# Reshaping an antibody interface against a UPF0033 protein

The target is a small bacterial protein containing a UPF0033 domain. Its binding site is mostly helical, with leucines lying among charged side chains. All structures and binding effects described here are computed predictions, and none has been measured.

Target sequence: MPADIHCDAELDASGLNCPLPLLKAKLELNRLASGQVLKVIATDAGSQRDFRAFAELAGHQLLREEADQGQYRYWLRKK

The binder is an antibody Fv, which starts as: VH: EVQLVQSGAEVKKPGASVKVSCKASGYTFTDFSMHWVRQAPGQGLEWIGGIYPDDGKTYYRRKFQGRVTMTADTSTSTVYMELSSLRSEDTAVYYCARAPGLGGIVFIIFRYWGQGTLVTVSS VL: DVQVTQSPSSLSASVGDRVTITCRSSQSLQYYDGYYALSWYLHKPGKAPQLLIYDASDRASGVPDRFSGSGSGTDFTLTISSLQPEDFATYYCLQSYNGPLTFGQGTKVEIK

A model of the two together, with the target as the first chain:
Amino acid sequence: MPADIHCDAELDASGLNCPLPLLKAKLELNRLASGQVLKVIATDAGSQRDFRAFAELAGHQLLREEADQGQYRYWLRKK
Amino acid sequence: EVQLVQSGAEVKKPGASVKVSCKASGYTFTDFSMHWVRQAPGQGLEWIGGIYPDDGKTYYRRKFQGRVTMTADTSTSTVYMELSSLRSEDTAVYYCARAPGLGGIVFIIFRYWGQGTLVTVSS
Amino acid sequence: DVQVTQSPSSLSASVGDRVTITCRSSQSLQYYDGYYALSWYLHKPGKAPQLLIYDASDRASGVPDRFSGSGSGTDFTLTISSLQPEDFATYYCLQSYNGPLTFGQGTKVEIK
């Protein structure tokens, strides 16, 4: 496996329930330039389908997903 | 590749029922909701209702309540819409459309659509 | 129920023209700061509808740059900056702020 993916910004959305992690991530991505990467940390399991659906709809690239013991992490590259 | 493939055209008499299928592929079926939208000749688009396949929960526009039933078969990744007591006004092209499974109605955005099924109701 | 009304009902335009279609809602569609529950669709005879814009101004993946959405609250606009031959179609706005979901009545765009 490659080393850690570089990220240009990080959003800690721990403790927030759907849809708040996604809404906040969209706001953070609006601050980034094309090609930059946002890392999102969430604890709501529903966030997995949220971020997959959002990346597909918006055309962002979901570079990596991680899930362990109630924590979920997403790396999204802005189109 | 996400695909929604609908069953073929139907010709029905008034008072009958029709059941249209929508087979989904290319994604995790239970992660998204499925909705039905129709267009009668010379008219605009009209939302009928939707279903969440993960728990089977349905929502219907009030004018169709009592005449429409939506079901999902997770083993075949297929959603069905049955419309009963058909009238000539029900002649339309019926589309299935996928929306995100995000919480709340505000996220119902129809990214992918089936090809449409013509239902003709005539004497 | 939330009602949305489009204008104009139809228009004729030439290739290269800038086209503007409006959608007005009977109530605000704002569901979060900076987010509006309004989407725009293109529909051609014999084909499925196609998503263009969501959240009032966000272009769906794969939609050409000539399509843009704007507006807030109750007033929304779809703009086609340079009309192409493939853009002749009927355009619909959809509100998803409150159930039932309601489409505008449609705007037919004809190419001269």

Residues are numbered sequentially along each chain. Each step makes its replacements in the current lead, initially the starting design.

## Step 1: Heavy-chain F107L

Heavy-chain Phe107, in CDR-H3, rests against target Pro19. In terms of binding, F107L presumably leaves the binder on par with the current lead, and it is not kept. Leucine still reaches Pro19, suggesting that this contact needs no aromatic ring.

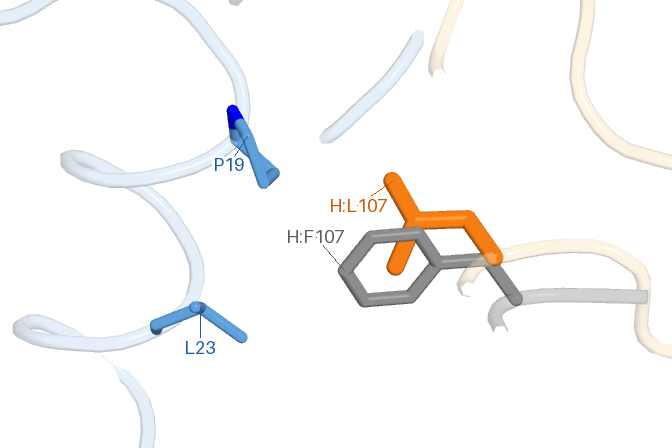
Heavy-chain F107L, with the old side chain in gray, the new one in orange, and target Pro19 and Leu23 in blue. Each close-up shows one of several predicted models, with close polar atoms joined by dashes; the text goes by what most predictions agree on, which may be fewer bonds.

## Step 2: Light-chain Y31L

Light-chain Tyr31, in CDR-L1, lies against target Leu23. The Y31L complex is predicted to be about as tight as that of the current lead, which stays. Leucine makes no steady target contact, so the tyrosine's contribution appears dispensable, although contacts also shift elsewhere.

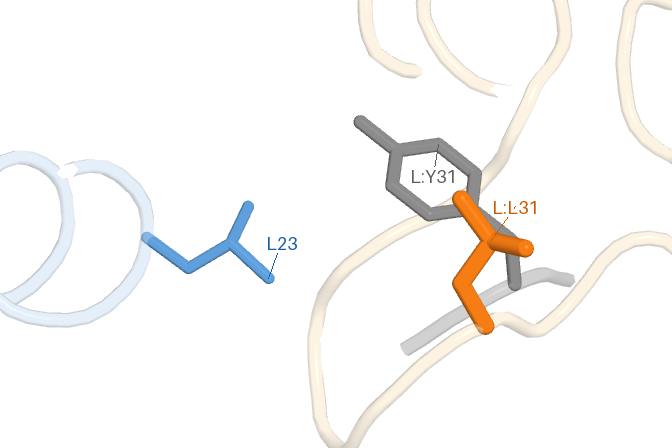
Light-chain Y31L beside target Leu23.

## Step 3: Light-chain Y32I

Next door, light-chain Tyr32 covers target Leu20 and Leu23. Introducing Y32I lowers the predicted affinity, so it is dropped. The variant cannot be placed reliably on the target, but a compact, branched isoleucine may cover these leucines less well than a broad ring.

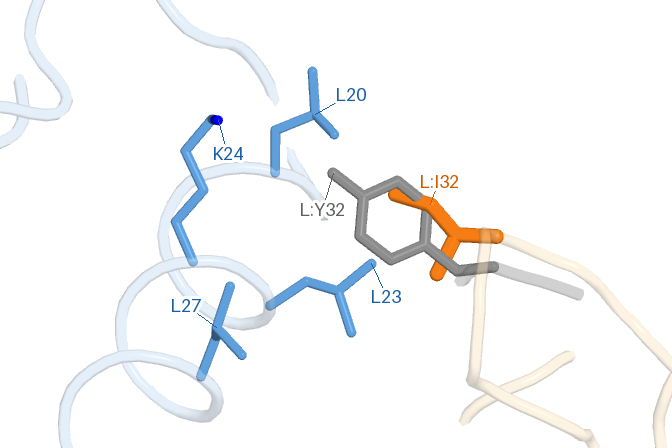
Light-chain Y32I with target Leu20, Leu23, Lys24 and Leu27.

## Step 4: Heavy-chain D31Q and light-chain Y35H

Heavy-chain Asp31, in CDR-H1, sits against target Arg49. Light-chain Tyr35, in CDR-L1, contacts target Leu23, Lys26 and Leu27 and hydrogen-bonds to the Leu23 backbone. Following D31Q and Y35H, the binder is expected to bind more weakly, and the pair is set aside.

No dependable pose is available. Removing a negative charge near arginine could hurt, as could putting a smaller, more polar ring among leucines, and the two effects cannot be separated.

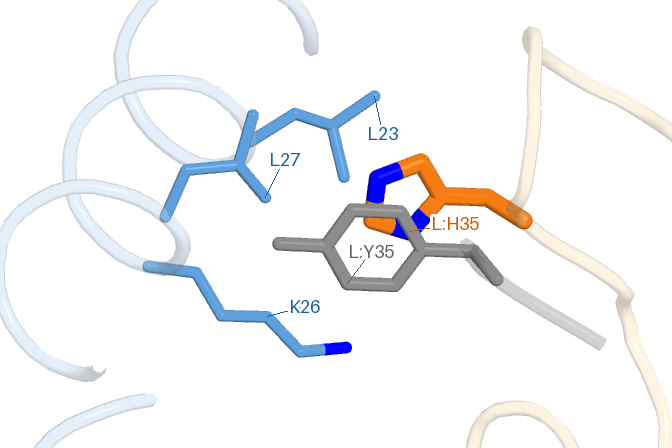
Light-chain Y35H with target Leu23, Lys26 and Leu27.

## Step 5: Heavy-chain T30I and light-chain Y54L

Heavy-chain Thr30, in CDR-H1, only grazes target Arg49, while light-chain Tyr54, a framework residue, leans on target Leu57. The variant with T30I and Y54L probably binds less strongly, by prediction, and is discarded. Its placement is uncertain. Losing the flat tyrosine face against Leu57 is a plausible cost, but either replacement could be responsible.

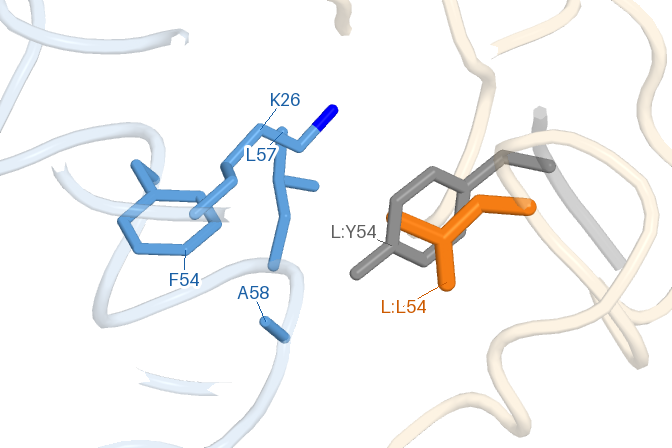
Light-chain Y54L with target Lys26, Phe54, Leu57 and Ala58.

## Step 6: Light-chain Y31L and Y54R

These replacements remove the light-chain tyrosines that meet target Leu23 and Leu57, respectively. In predicted binding, the pair makes the binder inferior to the current lead, which stays.

The new contacts are unresolved. Since Y31L alone is about neutral, Y54R is the likelier cause, perhaps because charged, flexible arginine is a poor partner for leucine.

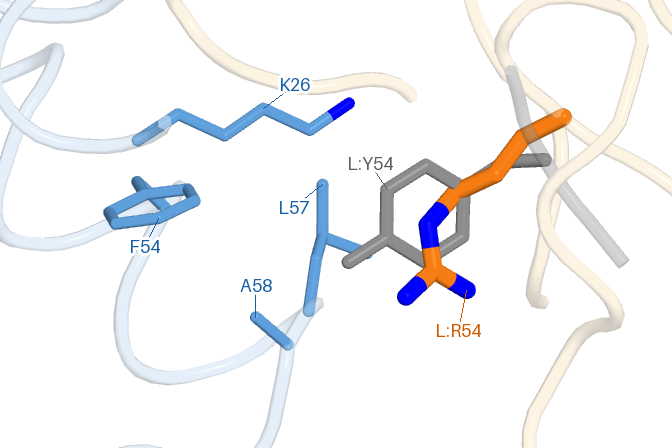
Light-chain Y54R with target Lys26, Phe54, Leu57 and Ala58.

## Step 7: Light-chain Y32M

Methionine now replaces light-chain Tyr32, the ring over target Leu20 and Leu23. The Y32M complex is modelled as less tight than the current lead's, and the replacement is dropped. There is no trustworthy pose to inspect, but a flexible hydrophobic chain apparently cannot stand in for the ring.

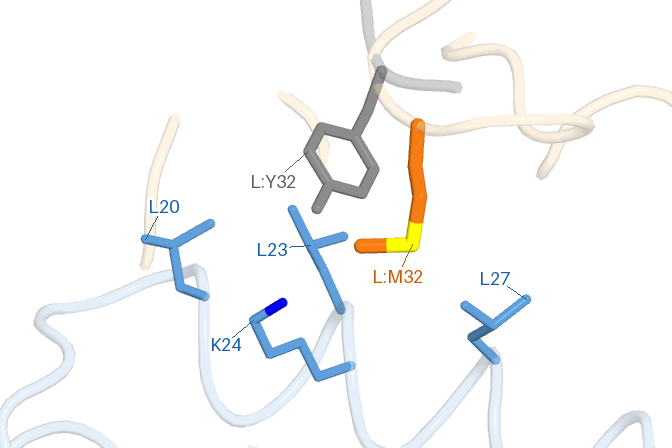
Light-chain Y32M with target Leu20, Leu23, Lys24 and Leu27.

## Step 8: Light-chain Y32V

Valine offers a much shorter side chain in place of light-chain Tyr32 and its contacts with target Leu20 and Leu23. Introducing Y32V reduces the computed affinity, so tyrosine stays. The geometry is again uncertain, though the result fits the idea that hydrophobicity alone is insufficient here.

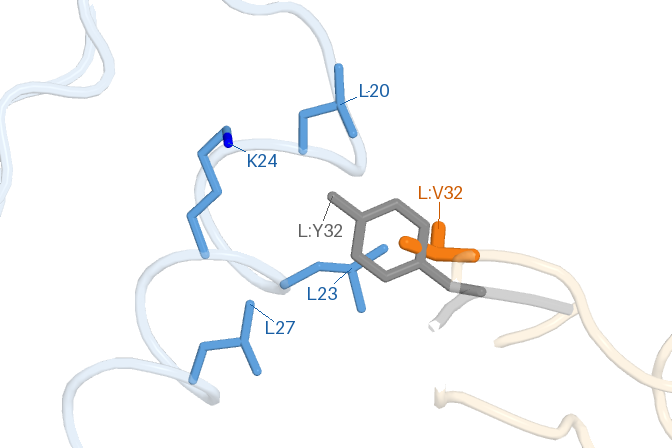
Light-chain Y32V with target Leu20, Leu23, Lys24 and Leu27.

## Step 9: Heavy-chain L102V

Heavy-chain Leu102, in CDR-H3, touches target Asp50. Following L102V, the binder is predicted to bind about as strongly as before, and the current lead is unchanged. Valine settles against target Cys18 and Arg49 instead, apparently an even trade.

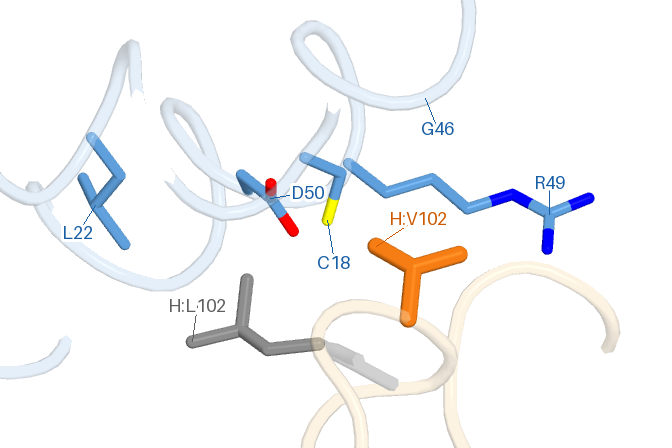
Heavy-chain L102V with target Cys18, Leu22, Arg49 and Asp50.

## Step 10: Heavy-chain D54T and light-chain Y32F

Heavy-chain Asp54, in CDR-H2, forms a salt bridge with target Arg49, and light-chain Tyr32 covers target Leu20 and Leu23. The variant with D54T and Y32F is expected to bind about as strongly as the current lead and is not adopted.

Threonine only brushes Arg49, while phenylalanine lies on target Leu23 and Leu27. Unless the two effects cancel, the salt bridge and the tyrosine hydroxyl both seem expendable. Set beside isoleucine, methionine and valine, phenylalanine points to the aromatic ring as the useful feature at light-chain position 32.

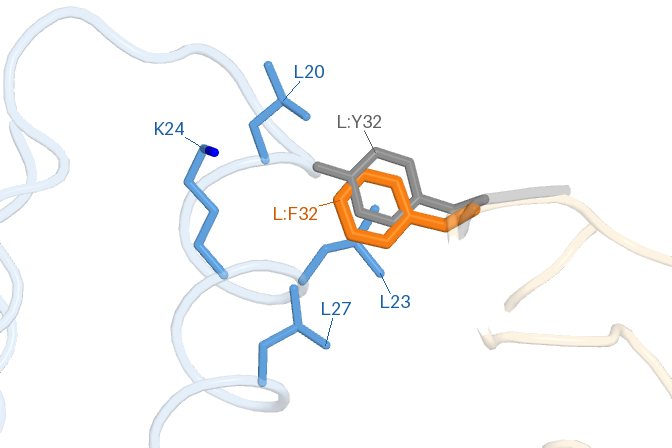
Light-chain Y32F with target Leu20, Leu23, Lys24 and Leu27.

## Step 11: Heavy-chain P100L

Heavy-chain Pro100, in CDR-H3, sits on target Ala53. In modelled binding, P100L makes the binder superior to the current lead, and it is carried forward.

Leucine keeps the Ala53 contact and extends to target Leu57, one helical turn along. Heavy-chain Tyr112 gains a hydrogen bond to target Glu56, while the salt bridges from heavy-chain Asp54 to target Arg49 and from heavy-chain Arg98 to Glu56 disappear. Covering more nonpolar surface may outweigh these ion pairs, which often contribute little when water can reach them.

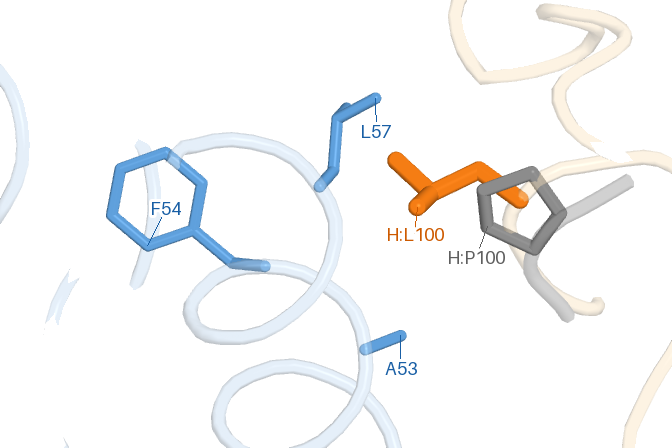
Heavy-chain P100L with target Ala53, Phe54 and Leu57.

## Step 12: Light-chain D58W and S61L

In CDR-L2, light-chain Asp58 forms a salt bridge with target Lys26, and light-chain Ser61 shares a backbone-to-backbone hydrogen bond with target Leu57. The complex carrying D58W and S61L is predicted to be far less tight, and both are rejected.

The variant has no reliable pose. Tryptophan removes a charge partner for Lys26, and leucine's bulk could obstruct the close backbone approach, but their shares of the loss are unknown.

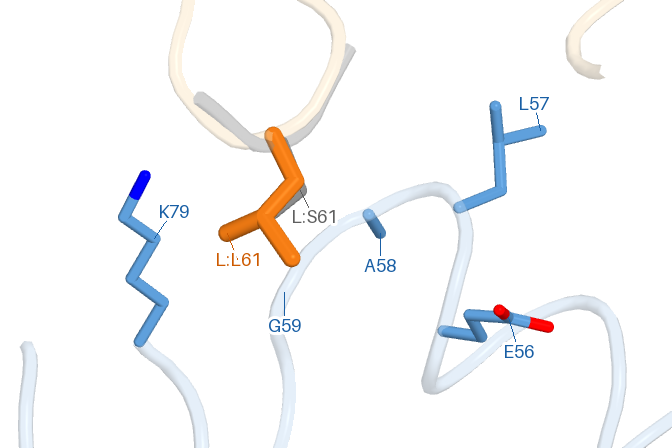
Light-chain S61L, laid onto the earlier design's pose, with target Glu56, Leu57, Ala58, Gly59 and Lys79.

## Step 13: Light-chain Y35F

In the current lead, light-chain Tyr35 contacts target Leu23, Lys26 and Leu27 and hydrogen-bonds to the backbone at both leucines. Introducing Y35F raises the predicted affinity, and this variant becomes the current lead.

Phenylalanine touches the same residues without the hydrogen bonds. A helix largely satisfies its own backbone, so the hydroxyl may not have repaid the cost of leaving water. A preference for a nonpolar ring would also fit the histidine result in step 4, though that involves a second replacement.

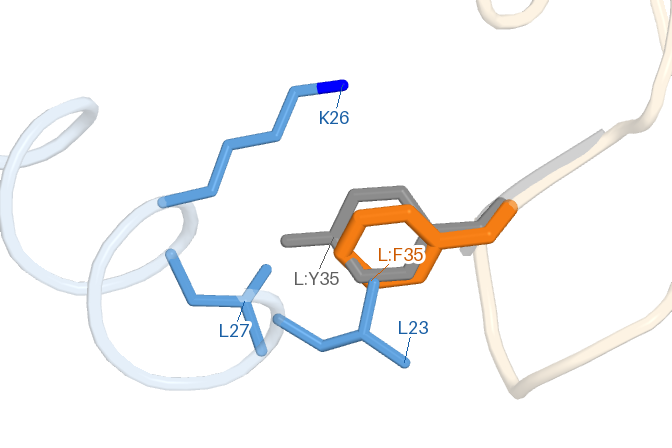
Light-chain Y35F with target Leu23, Lys26 and Leu27.

## Step 14: Light-chain D33E

Light-chain Asp33, in CDR-L1, has no consistent contact with the target. Following D33E, the binder is computed to bind more strongly, and the replacement is kept.

Glutamate carries the same charge on a longer side chain and just reaches target Leu27. Meanwhile, light-chain Tyr32 exchanges its contact with target Leu20 for one with Leu27. The benefit may come from this resettling of the loop, since glutamate's own faint contact explains little.

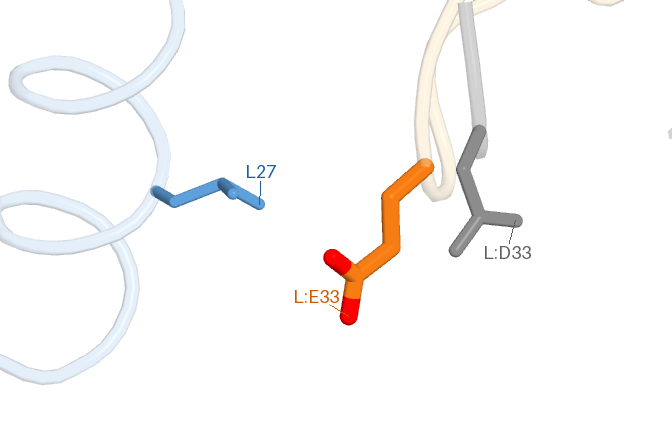
Light-chain D33E beside target Leu27.

## Step 15: Heavy-chain Y112K

Heavy-chain Tyr112, in CDR-H3, lies against target Glu56 and hydrogen-bonds to it. The Y112K variant is predicted to bind less strongly, so tyrosine remains.

Lysine forms a salt bridge with Glu56, as does neighboring heavy-chain Arg111, and light-chain Tyr32 moves back from target Leu27 to Leu20. The ion pairs apparently fail to compensate for the lost ring and hydrogen bond, perhaps because flexible, well-hydrated side chains are costly to pin down.

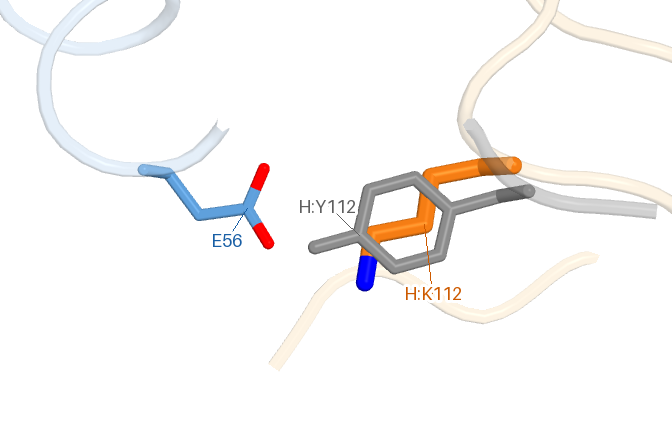
Heavy-chain Y112K beside target Glu56.

## Step 16: Heavy-chain G101P and light-chain G34D

Heavy-chain Gly101, in CDR-H3, skims target Arg49 and Asp50, while light-chain Gly34, in CDR-L1, makes no lasting contact. In predicted binding, G101P and G34D together make the binder superior to the current lead, and both are carried forward.

Proline rests on Arg49, and the new aspartate lightly touches target Leu27. Light-chain Glu33 settles onto Leu27, while heavy-chain Phe107 leaves target Pro19. Replacing glycines may steady both loops as well as adding surface, but neither replacement can be credited alone.

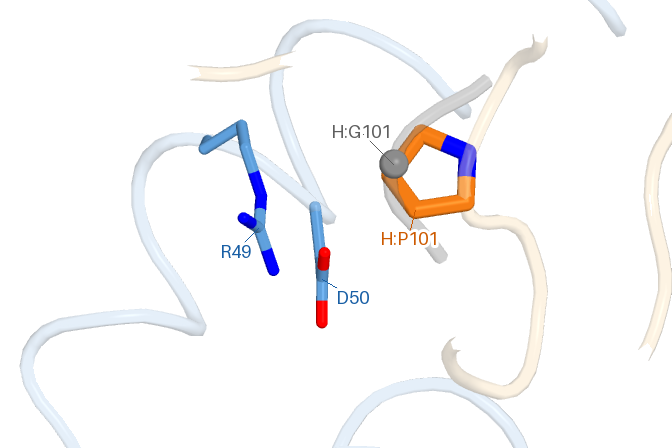
Heavy-chain G101P with target Arg49 and Asp50.

## Step 17: Light-chain Y31P

Light-chain Tyr31 now only grazes target Leu23. The Y31P complex is modelled as far less tight than the current lead's, and the replacement is rejected.

Proline makes no steady contact, and light-chain Tyr32, Glu33 and Phe35 all lose target Leu27. Tyr32 and heavy-chain Phe107 pick up target Pro19, with Phe107 also reaching Leu23. Because leucine is tolerated here in the starting design, the likely problem is proline's backbone constraint reshaping CDR-L1.

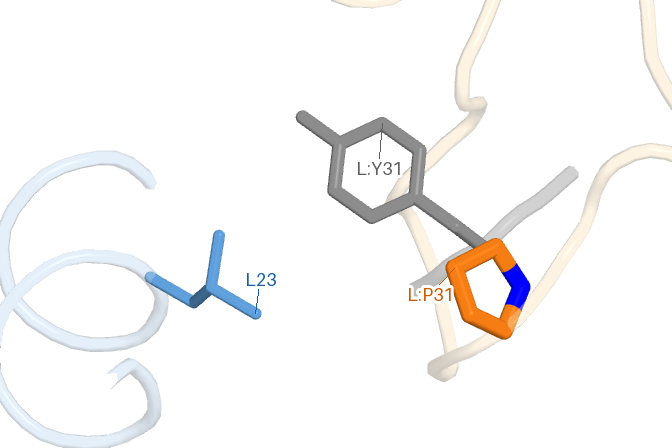
Light-chain Y31P beside target Leu23.

## The resulting design

The best design is the one from step 16, combining heavy-chain P100L and G101P with light-chain D33E, G34D and Y35F. Its predicted binding is far better than the starting design's, and its interface is modelled with confidence.

Final sequence: VH: EVQLVQSGAEVKKPGASVKVSCKASGYTFTDFSMHWVRQAPGQGLEWIGGIYPDDGKTYYRRKFQGRVTMTADTSTSTVYMELSSLRSEDTAVYYCARALPLGGIVFIIFRYWGQGTLVTVSS VL: DVQVTQSPSSLSASVGDRVTITCRSSQSLQYYEDFYALSWYLHKPGKAPQLLIYDASDRASGVPDRFSGSGSGTDFTLTISSLQPEDFATYYCLQSYNGPLTFGQGTKVEIK

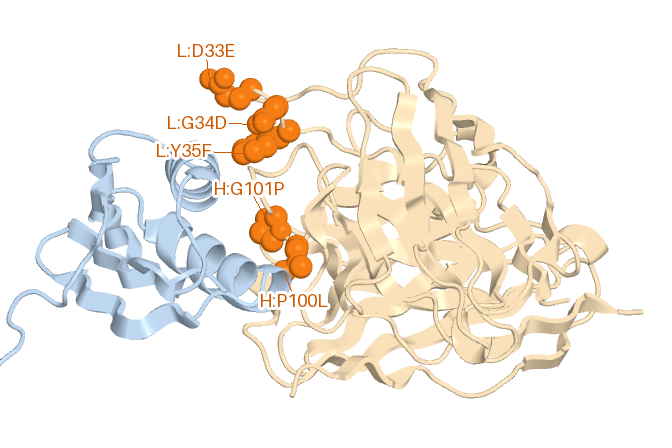
The final complex, with the target in pale blue, the binder in pale orange, and side chains that differ from the start as orange spheres.

## What this target wants from a binder

Along target Leu23, Lys26 and Leu27, the predictions favor aromatic rings from CDR-L1: tyrosine or probably phenylalanine at light-chain position 32, and phenylalanine at 35. They prefer glutamate to aspartate at light-chain position 33. Light-chain Asp55 and Asp58 supply negative partners for Lys26.

Along target Ala53, Glu56 and Leu57, they favor leucine at heavy-chain position 100 and tyrosine at 112. Heavy-chain Phe32 and Ile109 and light-chain Tyr54 add nonpolar cover, and light-chain Ser61 provides a backbone hydrogen bond. Heavy-chain Asp31 and Pro101 meet target Arg49, with the proline supported only in combination with light-chain Asp34. Heavy-chain positions 102 and 107 appear to tolerate smaller hydrophobic residues.

The predictions argue against proline at light-chain position 31, nonaromatic hydrophobic residues at light-chain 32, lysine at heavy-chain 112, and probably arginine at light-chain 54. They also disfavor bulky replacements at light-chain 58 and 61 together. Overall, they reward well-fitted cover of the target's leucines more consistently than extra salt bridges or hydrogen bonds.